The target is a DUF2187 domain-containing protein from Vagococcus.

Target sequence: MIGVNKDNVELGEKYNCKTSLLEREFSGTIIAKYENTCIVELLSCAFEDSQKALEYNNRFVIGFNDLA

Starting nanobody, numbered sequentially along the chain like the target: QVQLQESGGGLVAAGGSLRLSCAASGNTDGIGNMGWYRQAPGKERELVASILTLGVTHYADSVKGRFTISRDNAKNTVYLAMASLKPEDTAVYYCAANKLVYSGGSRRNARWEYYWGQGTQVTVSS

Co-folded model of the target and the binder:
């Protein structure tokens, strides 16, 4: 199984994402890439995570292993 | 403004199946998570299932393996296929959605709006 890494993630592409900052997975768009992480701008998330997402300005630092 | 309209509820014998539908209309751009909650008499409303824009699903433990949520983004419609129904599934089922709304010009301010349907009764007889 080929893992998700910097070379197979593209800016503007959409992914389902995991973060310990939210209760459930969210969906978002890649807006920046770094060596081991990327910045994801939120598209959708669970009801109980919605206010928390606003507290983070709908942007999250996500490791490539947490993208699907 | 978004309106949610449920359909597909009714009376069914234990072991039977039903398929709920919920169509969103109005200003549907920015709709994110869609899903179903239910509320039985004397109980708190509980999440049954939800589905994100890219198809990630979540189910309550009590319905896993029996219920399937799906979504048609082109029609802004979510479906709940319910199989192997039990009397304890009896409840009013509410469609729910949230919508990410932006305001302001070159500097966006985002907020969530939340929408609920009026509910559809599901009754499972033994």
């Amino acid at each position: 199984m080929i893992g998700v890494n910097k070379d197979n993630v593209e800016l503007g592409e959409k992914y389902n994402c995991k973060t310990s900052l939210l209760e459930r997975e969210f969906s978002g768009t890649i807006i920046a890439k770094y060596e081991n992480t990327c910045i994801v701008e939120l598209l959708s998330c669970a009801f109980e995570d919605s206010q928390k997402a606003l507290e983070y300005n709908n942007r999250f630092v996500i490791g490539f292993n947490d993208l699907a | 403004q978004v309106q949610l309209q449920e359909s597909g509820g009714g009376l069914v014998a234990a072991g039977g199946s039903l398929r709920l539908s919920c169509a969103a209309s109005g200003n549907t751009d920015g709709i994110g998570n869609m899903g179903w909650y239910r509320q039985a008499p004397g109980k708190e409303r509980e999440l049954v299932a939800s589905i994100l824009t890219l198809g990630v699903t979540h189910y309550a433990d009590s319905v896993k393996g029996r219920f399937t949520i799906s979504r048609d983004n082109a029609k802004n419609t979510v479906y709940l296929a319910m199989a192997s129904l039990k009397p304890e599934d009896t409840a009013v089922y509410y469609c729910a959605a949230n919508k990410l709304v932006y305001s302001g010009g070159s500097r966006r301010n985002a907020r969530w709006e939340y929408y609920w349907g009026q509910g559809t009764q599901v009754t499972v007889s033994s």

Every structure and every verdict on binding here comes from computation rather than experiment.

Is binding impaired by swapping the binder's glycine 32 to alanine? This CDR1 glycine only grazes the target's Ser44.

Prediction: Not at all; it is enhanced. Ala32 rests against Ser44, its methyl group probably filling a small gap. This variant becomes the template, the best design so far and the basis for further swaps.

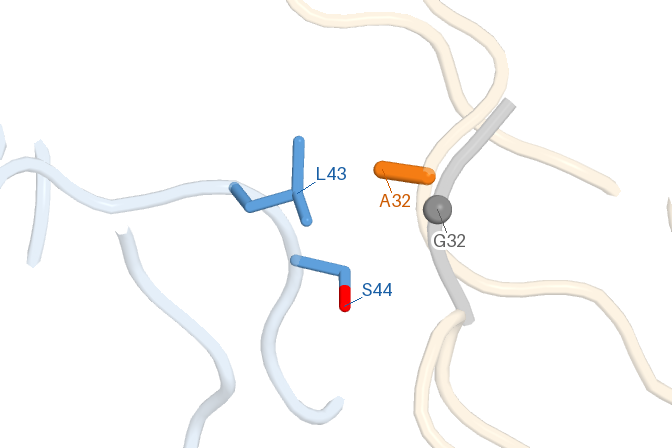
Glycine 32 to alanine beside the target's Leu43 and Ser44, with the old side chain gray, the new one orange and target residues blue. The close-ups each come from a single predicted structure, whose polar contacts are dashed; the text goes by what most predictions agree on, which may be fewer bonds.

What would you expect from serine 50 to lysine? The binder's Ser50, in CDR2, lies against the target's Phe47.

Prediction: Much weaker binding, with no reliable bound arrangement. A long, positively charged side chain may be hard to accommodate beside this aromatic ring. The template keeps serine.

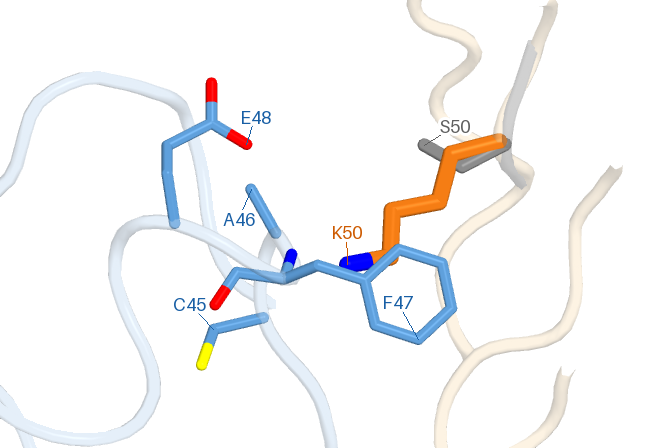
Serine 50 to lysine, laid onto the earlier design's pose, near the target's Ala46, Phe47 and Glu48.

Does leucine 54 to phenylalanine make the binder stick better? This CDR2 leucine covers the target's Lys14, Tyr15, Asn16 and Ser27, all in strands.

Prediction: No, it makes binding worse. The ring keeps Lys14 and Ser27 and reaches Leu43 but leaves Tyr15 and Asn16, while the binder's Asn33 stops packing against the target's Cys45. A flat ring seems to fit this patch less well than branched leucine, which stays.

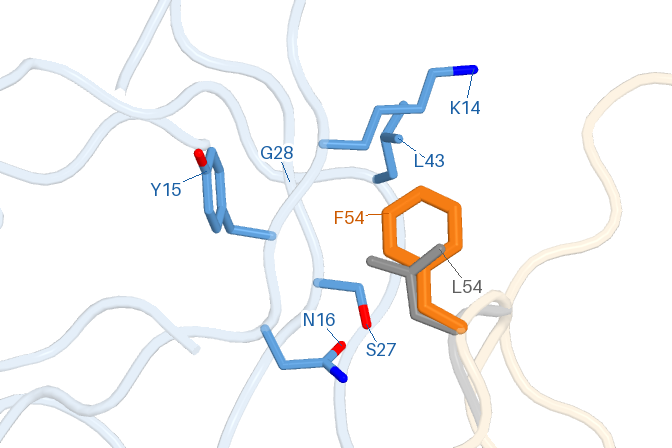
Leucine 54 to phenylalanine among the target's Lys14, Tyr15, Asn16, Ser27 and Leu43.

Is binding impaired by threonine 53 to valine together with valine 56 to leucine, both in CDR2? Thr53 touches the target's Leu43 and Ser44, hydrogen bonding to Ser44 through both backbone and side chain. Val56 touches the target's Asn16.

Prediction: No, it is enhanced, and the pair enters the template. Val53 keeps the packing and the backbone bond, giving up only the hydroxyl's bond, while the longer Leu56 reaches Glu25 as well as Asn16. Broader nonpolar coverage may explain the gain, but this variant cannot separate the two swaps.

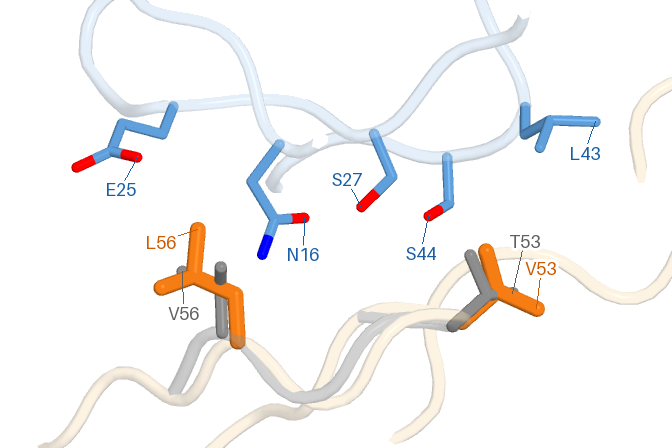
Threonine 53 to valine and valine 56 to leucine, with the target's Asn16, Glu25, Leu43 and Ser44.

What would leucine 52 to valine, combined with leucine 54 to phenylalanine, do to binding? In CDR2, Leu52 nestles against the target's Phe26, Ser44 and Cys45, and Leu54 spans Lys14 to Asn16 and Ser27.

Prediction: Weaken it greatly, leaving no dependable pose. Phe54 was already unfavorable on an earlier template, and the shorter Val52 may add to the harm by leaving a hollow. Both leucines stay.

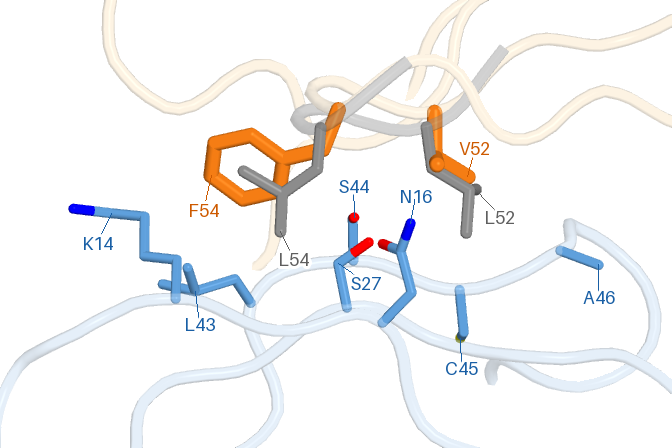
Leucine 52 to valine and leucine 54 to phenylalanine, near the target's Lys14, Asn16, Ser27, Ser44 and Cys45.

Does leucine 100 to arginine improve the binder's hold? This CDR3 leucine leans on Asn58 in a target loop.

Prediction: No, it makes binding worse, and the swap is dropped. Arg100 still touches Asn58 and hydrogen bonds to the target's Leu42 backbone, and the binder's Tyr114 meets Phe47. However, the binder's Leu54 loses Asn16 and its Trp112 loses Cys45, suggesting that the new bond comes at the cost of packing elsewhere.

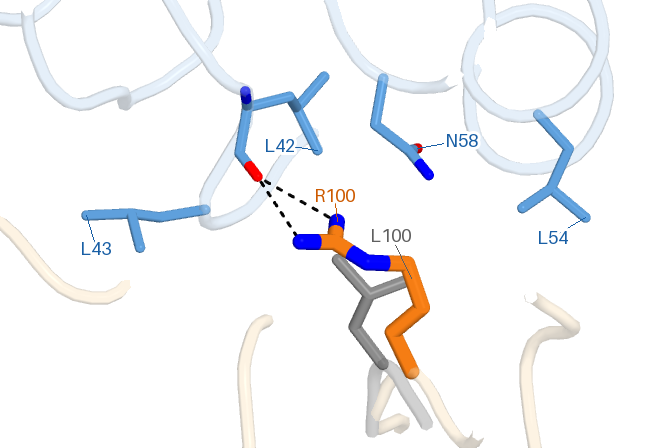
Leucine 100 to arginine near the target's Leu42 and Asn58.

Is binding impaired by leucine 54 to arginine? The binder's leucine lies across the target's Lys14, Tyr15, Asn16 and Ser27.

Prediction: Yes, severely. Arg54 touches Lys14, Tyr15 and Ser27 and hydrogen bonds to Asn16 and the Lys14 backbone. Those bonds probably cannot repay the loss of a snug nonpolar group and the placing of a positive charge near Lys14. The template is unchanged.

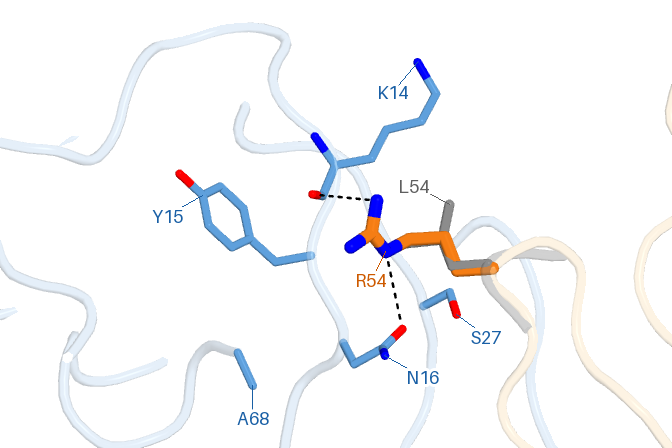
Leucine 54 to arginine with the target's Lys14, Tyr15, Asn16 and Ser27.

What effect, if any, would methionine 34 to tyrosine have? This CDR1 methionine hardly reaches the target's Phe47.

Prediction: It would weaken binding greatly. Tyr34 has just as little contact with Phe47, so the interface offers no explanation. This position usually points into a nanobody's core, where a bulky ring could disturb the loops. Methionine is retained.

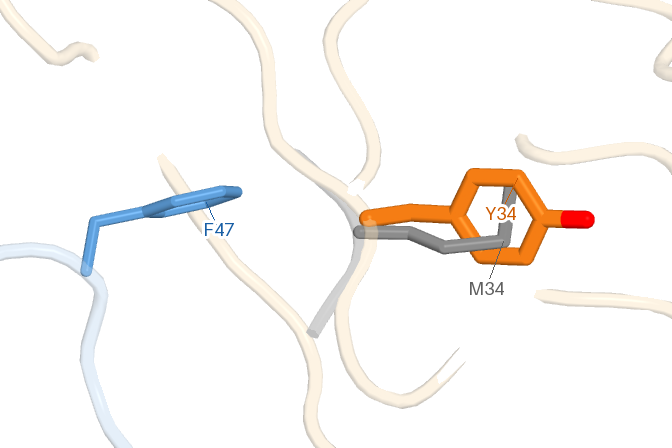
Methionine 34 to tyrosine near the target's Phe47.

Does glycine 35 to glutamine make the binder stick better? Gly35, at the end of CDR1, only brushes the target's Phe47.

Prediction: No, it makes binding far worse. Gln35 finds no lasting partner, and the binder's Asn33, Tyr37 and Leu47 all lose Phe47, although Tyr114 gains it. Glycine probably leaves the space that the target's ring settles into, and it stays.

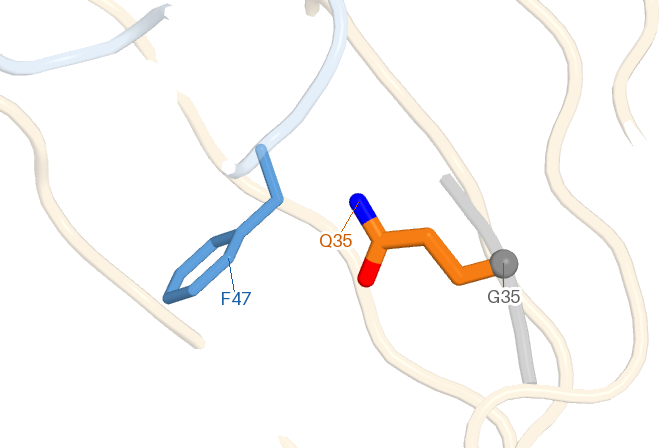
Glycine 35 to glutamine beside the target's Phe47.

Is binding impaired by leucine 54 to arginine along with arginine 111 to tyrosine? The binder's Leu54 covers the target's Lys14 to Asn16 and Ser27, while Arg111 in CDR3 skims the target's own Leu54.

Prediction: Yes, severely, and neither swap is kept. Arg54 again bonds to the Lys14 backbone but has no contact with Asn16, and Tyr111 remains at the margin. The binder's Val53 loses its packing on Ser44, and Leu56 loses Asn16. Arg54 alone is very damaging, so all that can be said of Tyr111 is that it brings no rescue.

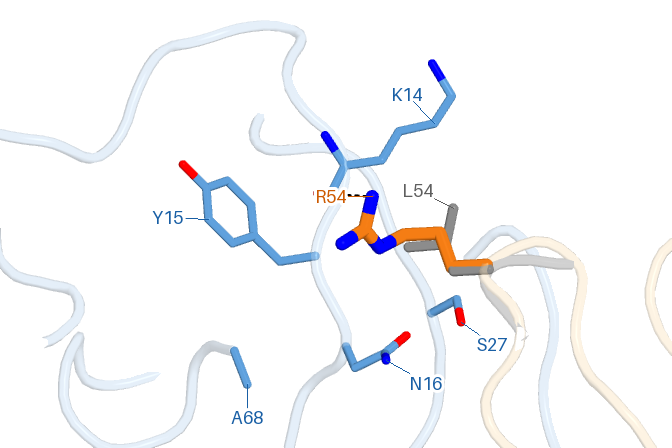
Leucine 54 to arginine in the double variant, with the target's Lys14, Tyr15, Asn16 and Ser27.

What would you expect from leucine 52 to tyrosine plus leucine 56 to glycine? Leu52 meets the target's Phe26, Ser44 and Cys45, and Leu56 meets Asn16 and Glu25.

Prediction: Much weaker binding, without a trustworthy model of the complex. Tyrosine may overfill its site while glycine removes the packing at 56, and either could be responsible. The template keeps both leucines.

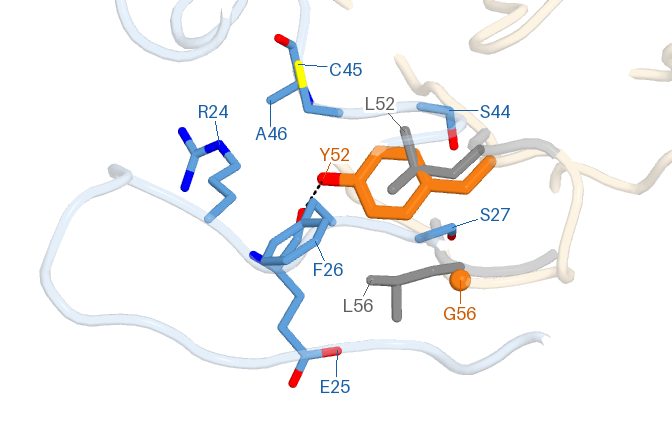
Leucine 52 to tyrosine and leucine 56 to glycine, near the target's Glu25, Phe26, Ser44 and Cys45.

Does leucine 52 to isoleucine tighten binding? The swap moves the branch point of the side chain touching the target's Phe26, Ser44 and Cys45.

Prediction: No, it makes binding worse, so leucine stays. Ile52 has the same partners, and backbone hydrogen bonds even appear from the binder's Ala32 to Ser44 and from its Leu54 to Asn16 and Ser27. The contacts do not account for the loss, though branching nearer the backbone may fit less comfortably.

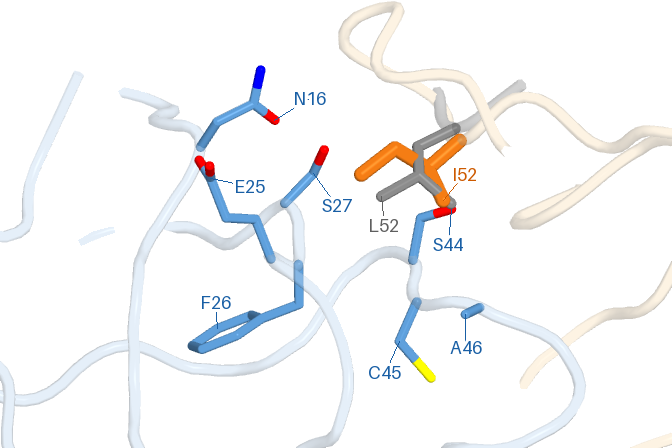
Leucine 52 to isoleucine against the target's Phe26, Ser44 and Cys45.

Is binding impaired by alanine 32 to serine with asparagine 33 to serine, both in CDR1? Ala32 touches the target's Ser44. Asn33 hydrogen bonds to the Cys45 backbone and lies against Cys45 and Phe47.

Prediction: No, it is roughly preserved. Ser32 keeps Ser44 and adds a bond to the target's Leu43 backbone. Ser33 retains the backbone bond and Phe47 but no longer packs against Cys45. Gain and loss may cancel, and the template stands.

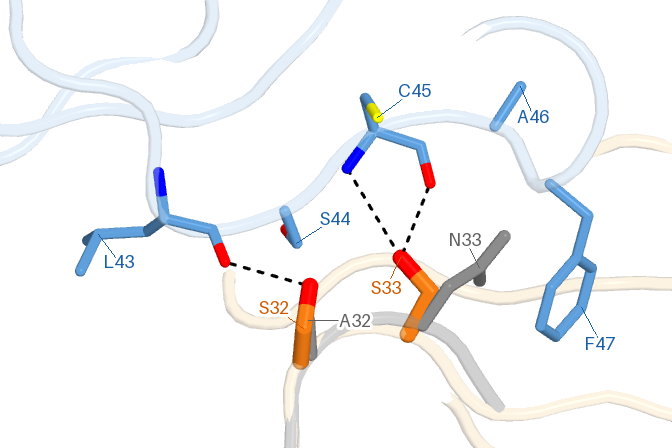
Alanine 32 to serine and asparagine 33 to serine, along the target's Leu43, Ser44, Cys45 and Phe47.

What would serine 50 to glutamate do to the strength of binding? The binder's serine sits against the target's Phe47.

Prediction: Strengthen it, and Glu50 joins the template. It touches both Ala46 and Phe47 and hydrogen bonds to the Phe47 backbone, while the binder's Ala96 gains contact with Phe47 and its Leu47 loses it. A carboxylate can accept a bond from a backbone NH, which lysine's charged tip cannot, and that may explain their opposite results.

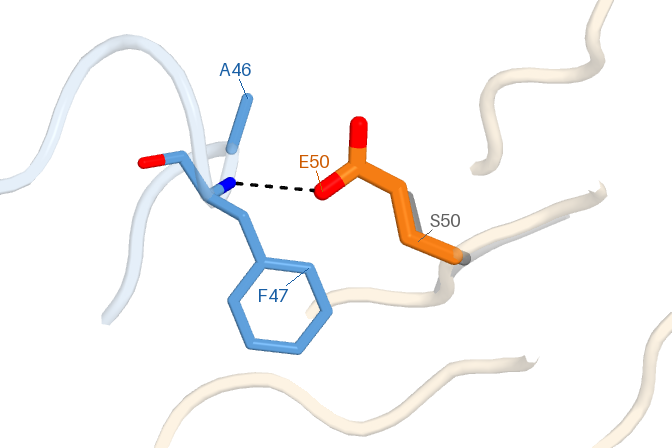
Serine 50 to glutamate beside the target's Ala46 and Phe47.

Does returning valine 53 to threonine make the binder stick better? Val53 rests on the target's Leu43 and Ser44, with a backbone hydrogen bond to Ser44.

Prediction: No, binding stays roughly where it was, and valine remains. Thr53 keeps Leu43 and the backbone bond, trading packing on Ser44 for a side-chain bond to it. Elsewhere, the binder's Asn98 loses its bond to the target's Ser50, but Arg107 is no longer close to the target's like-charged Arg59. The tie hints that Leu56 supplied the earlier paired gain, although the template has since changed.

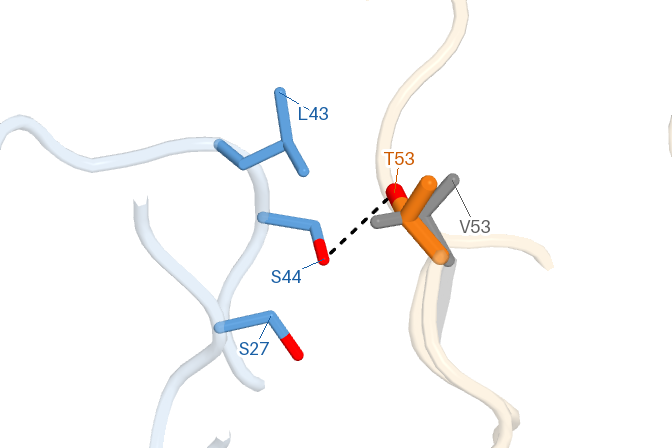
Valine 53 to threonine with the target's Leu43 and Ser44.

Is binding impaired by leucine 54 to glutamate? The binder's leucine contacts the target's Lys14, Tyr15, Asn16 and Ser27.

Prediction: Yes, it is impaired. Glu54 forms a salt bridge with Lys14 and still touches Ser27, but gives up Tyr15 and Asn16. With phenylalanine and arginine also falling short, the patch seems to value leucine's nonpolar shape above charge pairing. Leucine is kept.

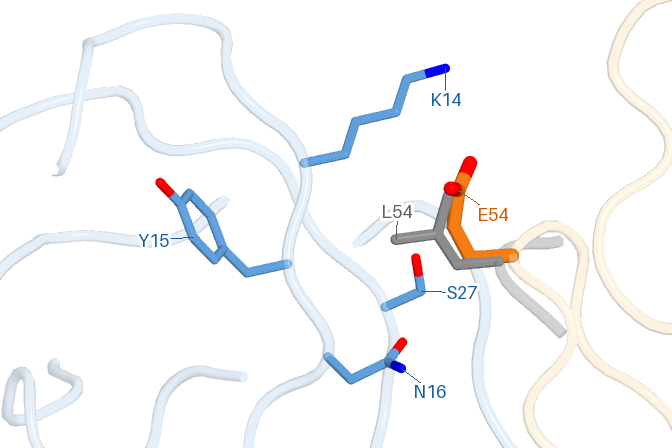
Leucine 54 to glutamate among the target's Lys14, Tyr15, Asn16 and Ser27.

What would you expect from glycine 35 to phenylalanine together with arginine 107 to glutamine? Gly35 lightly touches the target's Phe47. Arg107, in CDR3, forms a salt bridge with the target's Glu41 while sitting near its positively charged Arg59.

Prediction: Much weaker binding, with no convincing pose, so the template stands. Given the result for Gln35, a ring here plausibly crowds out Phe47. Losing the salt bridge may also matter, but that swap is never tested alone.

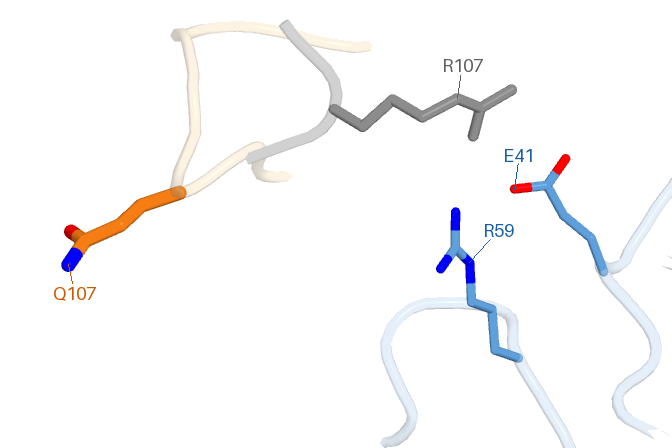
Arginine 107 to glutamine, laid onto the earlier design's pose, near the target's Glu41 and Arg59.

The best design carries glycine 32 to alanine, serine 50 to glutamate, threonine 53 to valine and valine 56 to leucine. It is predicted to bind far better than the starting nanobody, and its modelled interface is confident.

Final sequence: QVQLQESGGGLVAAGGSLRLSCAASGNTDGIANMGWYRQAPGKERELVAEILVLGLTHYADSVKGRFTISRDNAKNTVYLAMASLKPEDTAVYYCAANKLVYSGGSRRNARWEYYWGQGTQVTVSS

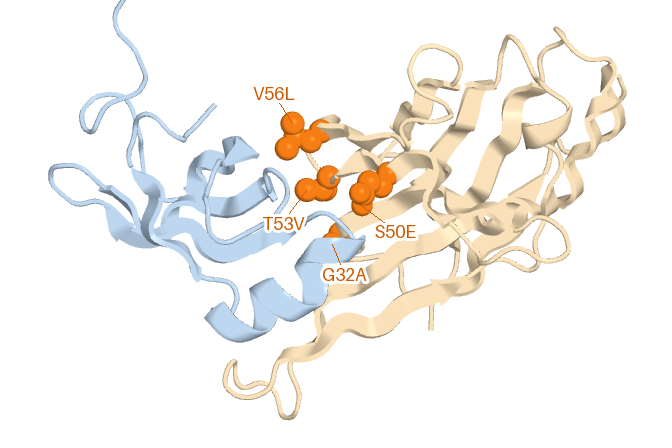
The final complex, with the target pale blue, the binder pale orange and side chains that differ from the start as orange spheres.

What does this target want from a binder? The predictions favor a roomy cradle for its Phe47, lined by the binder's Asn33, Tyr37, Glu50, Ala96 and Asn98, with glycine at 35 and glutamate at 50 bonding to the target backbone. Along the target's strands they favor aliphatic side chains: leucine at 52 against Phe26, Ser44 and Cys45, leucine at 54 across Lys14 to Asn16 and Ser27, and probably leucine at 56 over Asn16 and Glu25. Position 53 accepts valine or threonine, both keeping the backbone bond to Ser44. Alanine is preferred to glycine at 32, and serines at 32 and 33 are tolerated together.

In CDR3, leucine is favored over arginine at 100. Trp112 rests on the target's Leu42, Cys45, Ser50 and Leu54, and Arg107 pairs with its Glu41, though neither is tested by a swap of its own.

The predictions argue against tyrosine at 34, bulk at 35, lysine at 50, reshaping Leu52, and aromatic or charged residues at 54. In these models, a new hydrogen bond or salt bridge seldom pays when it displaces good packing.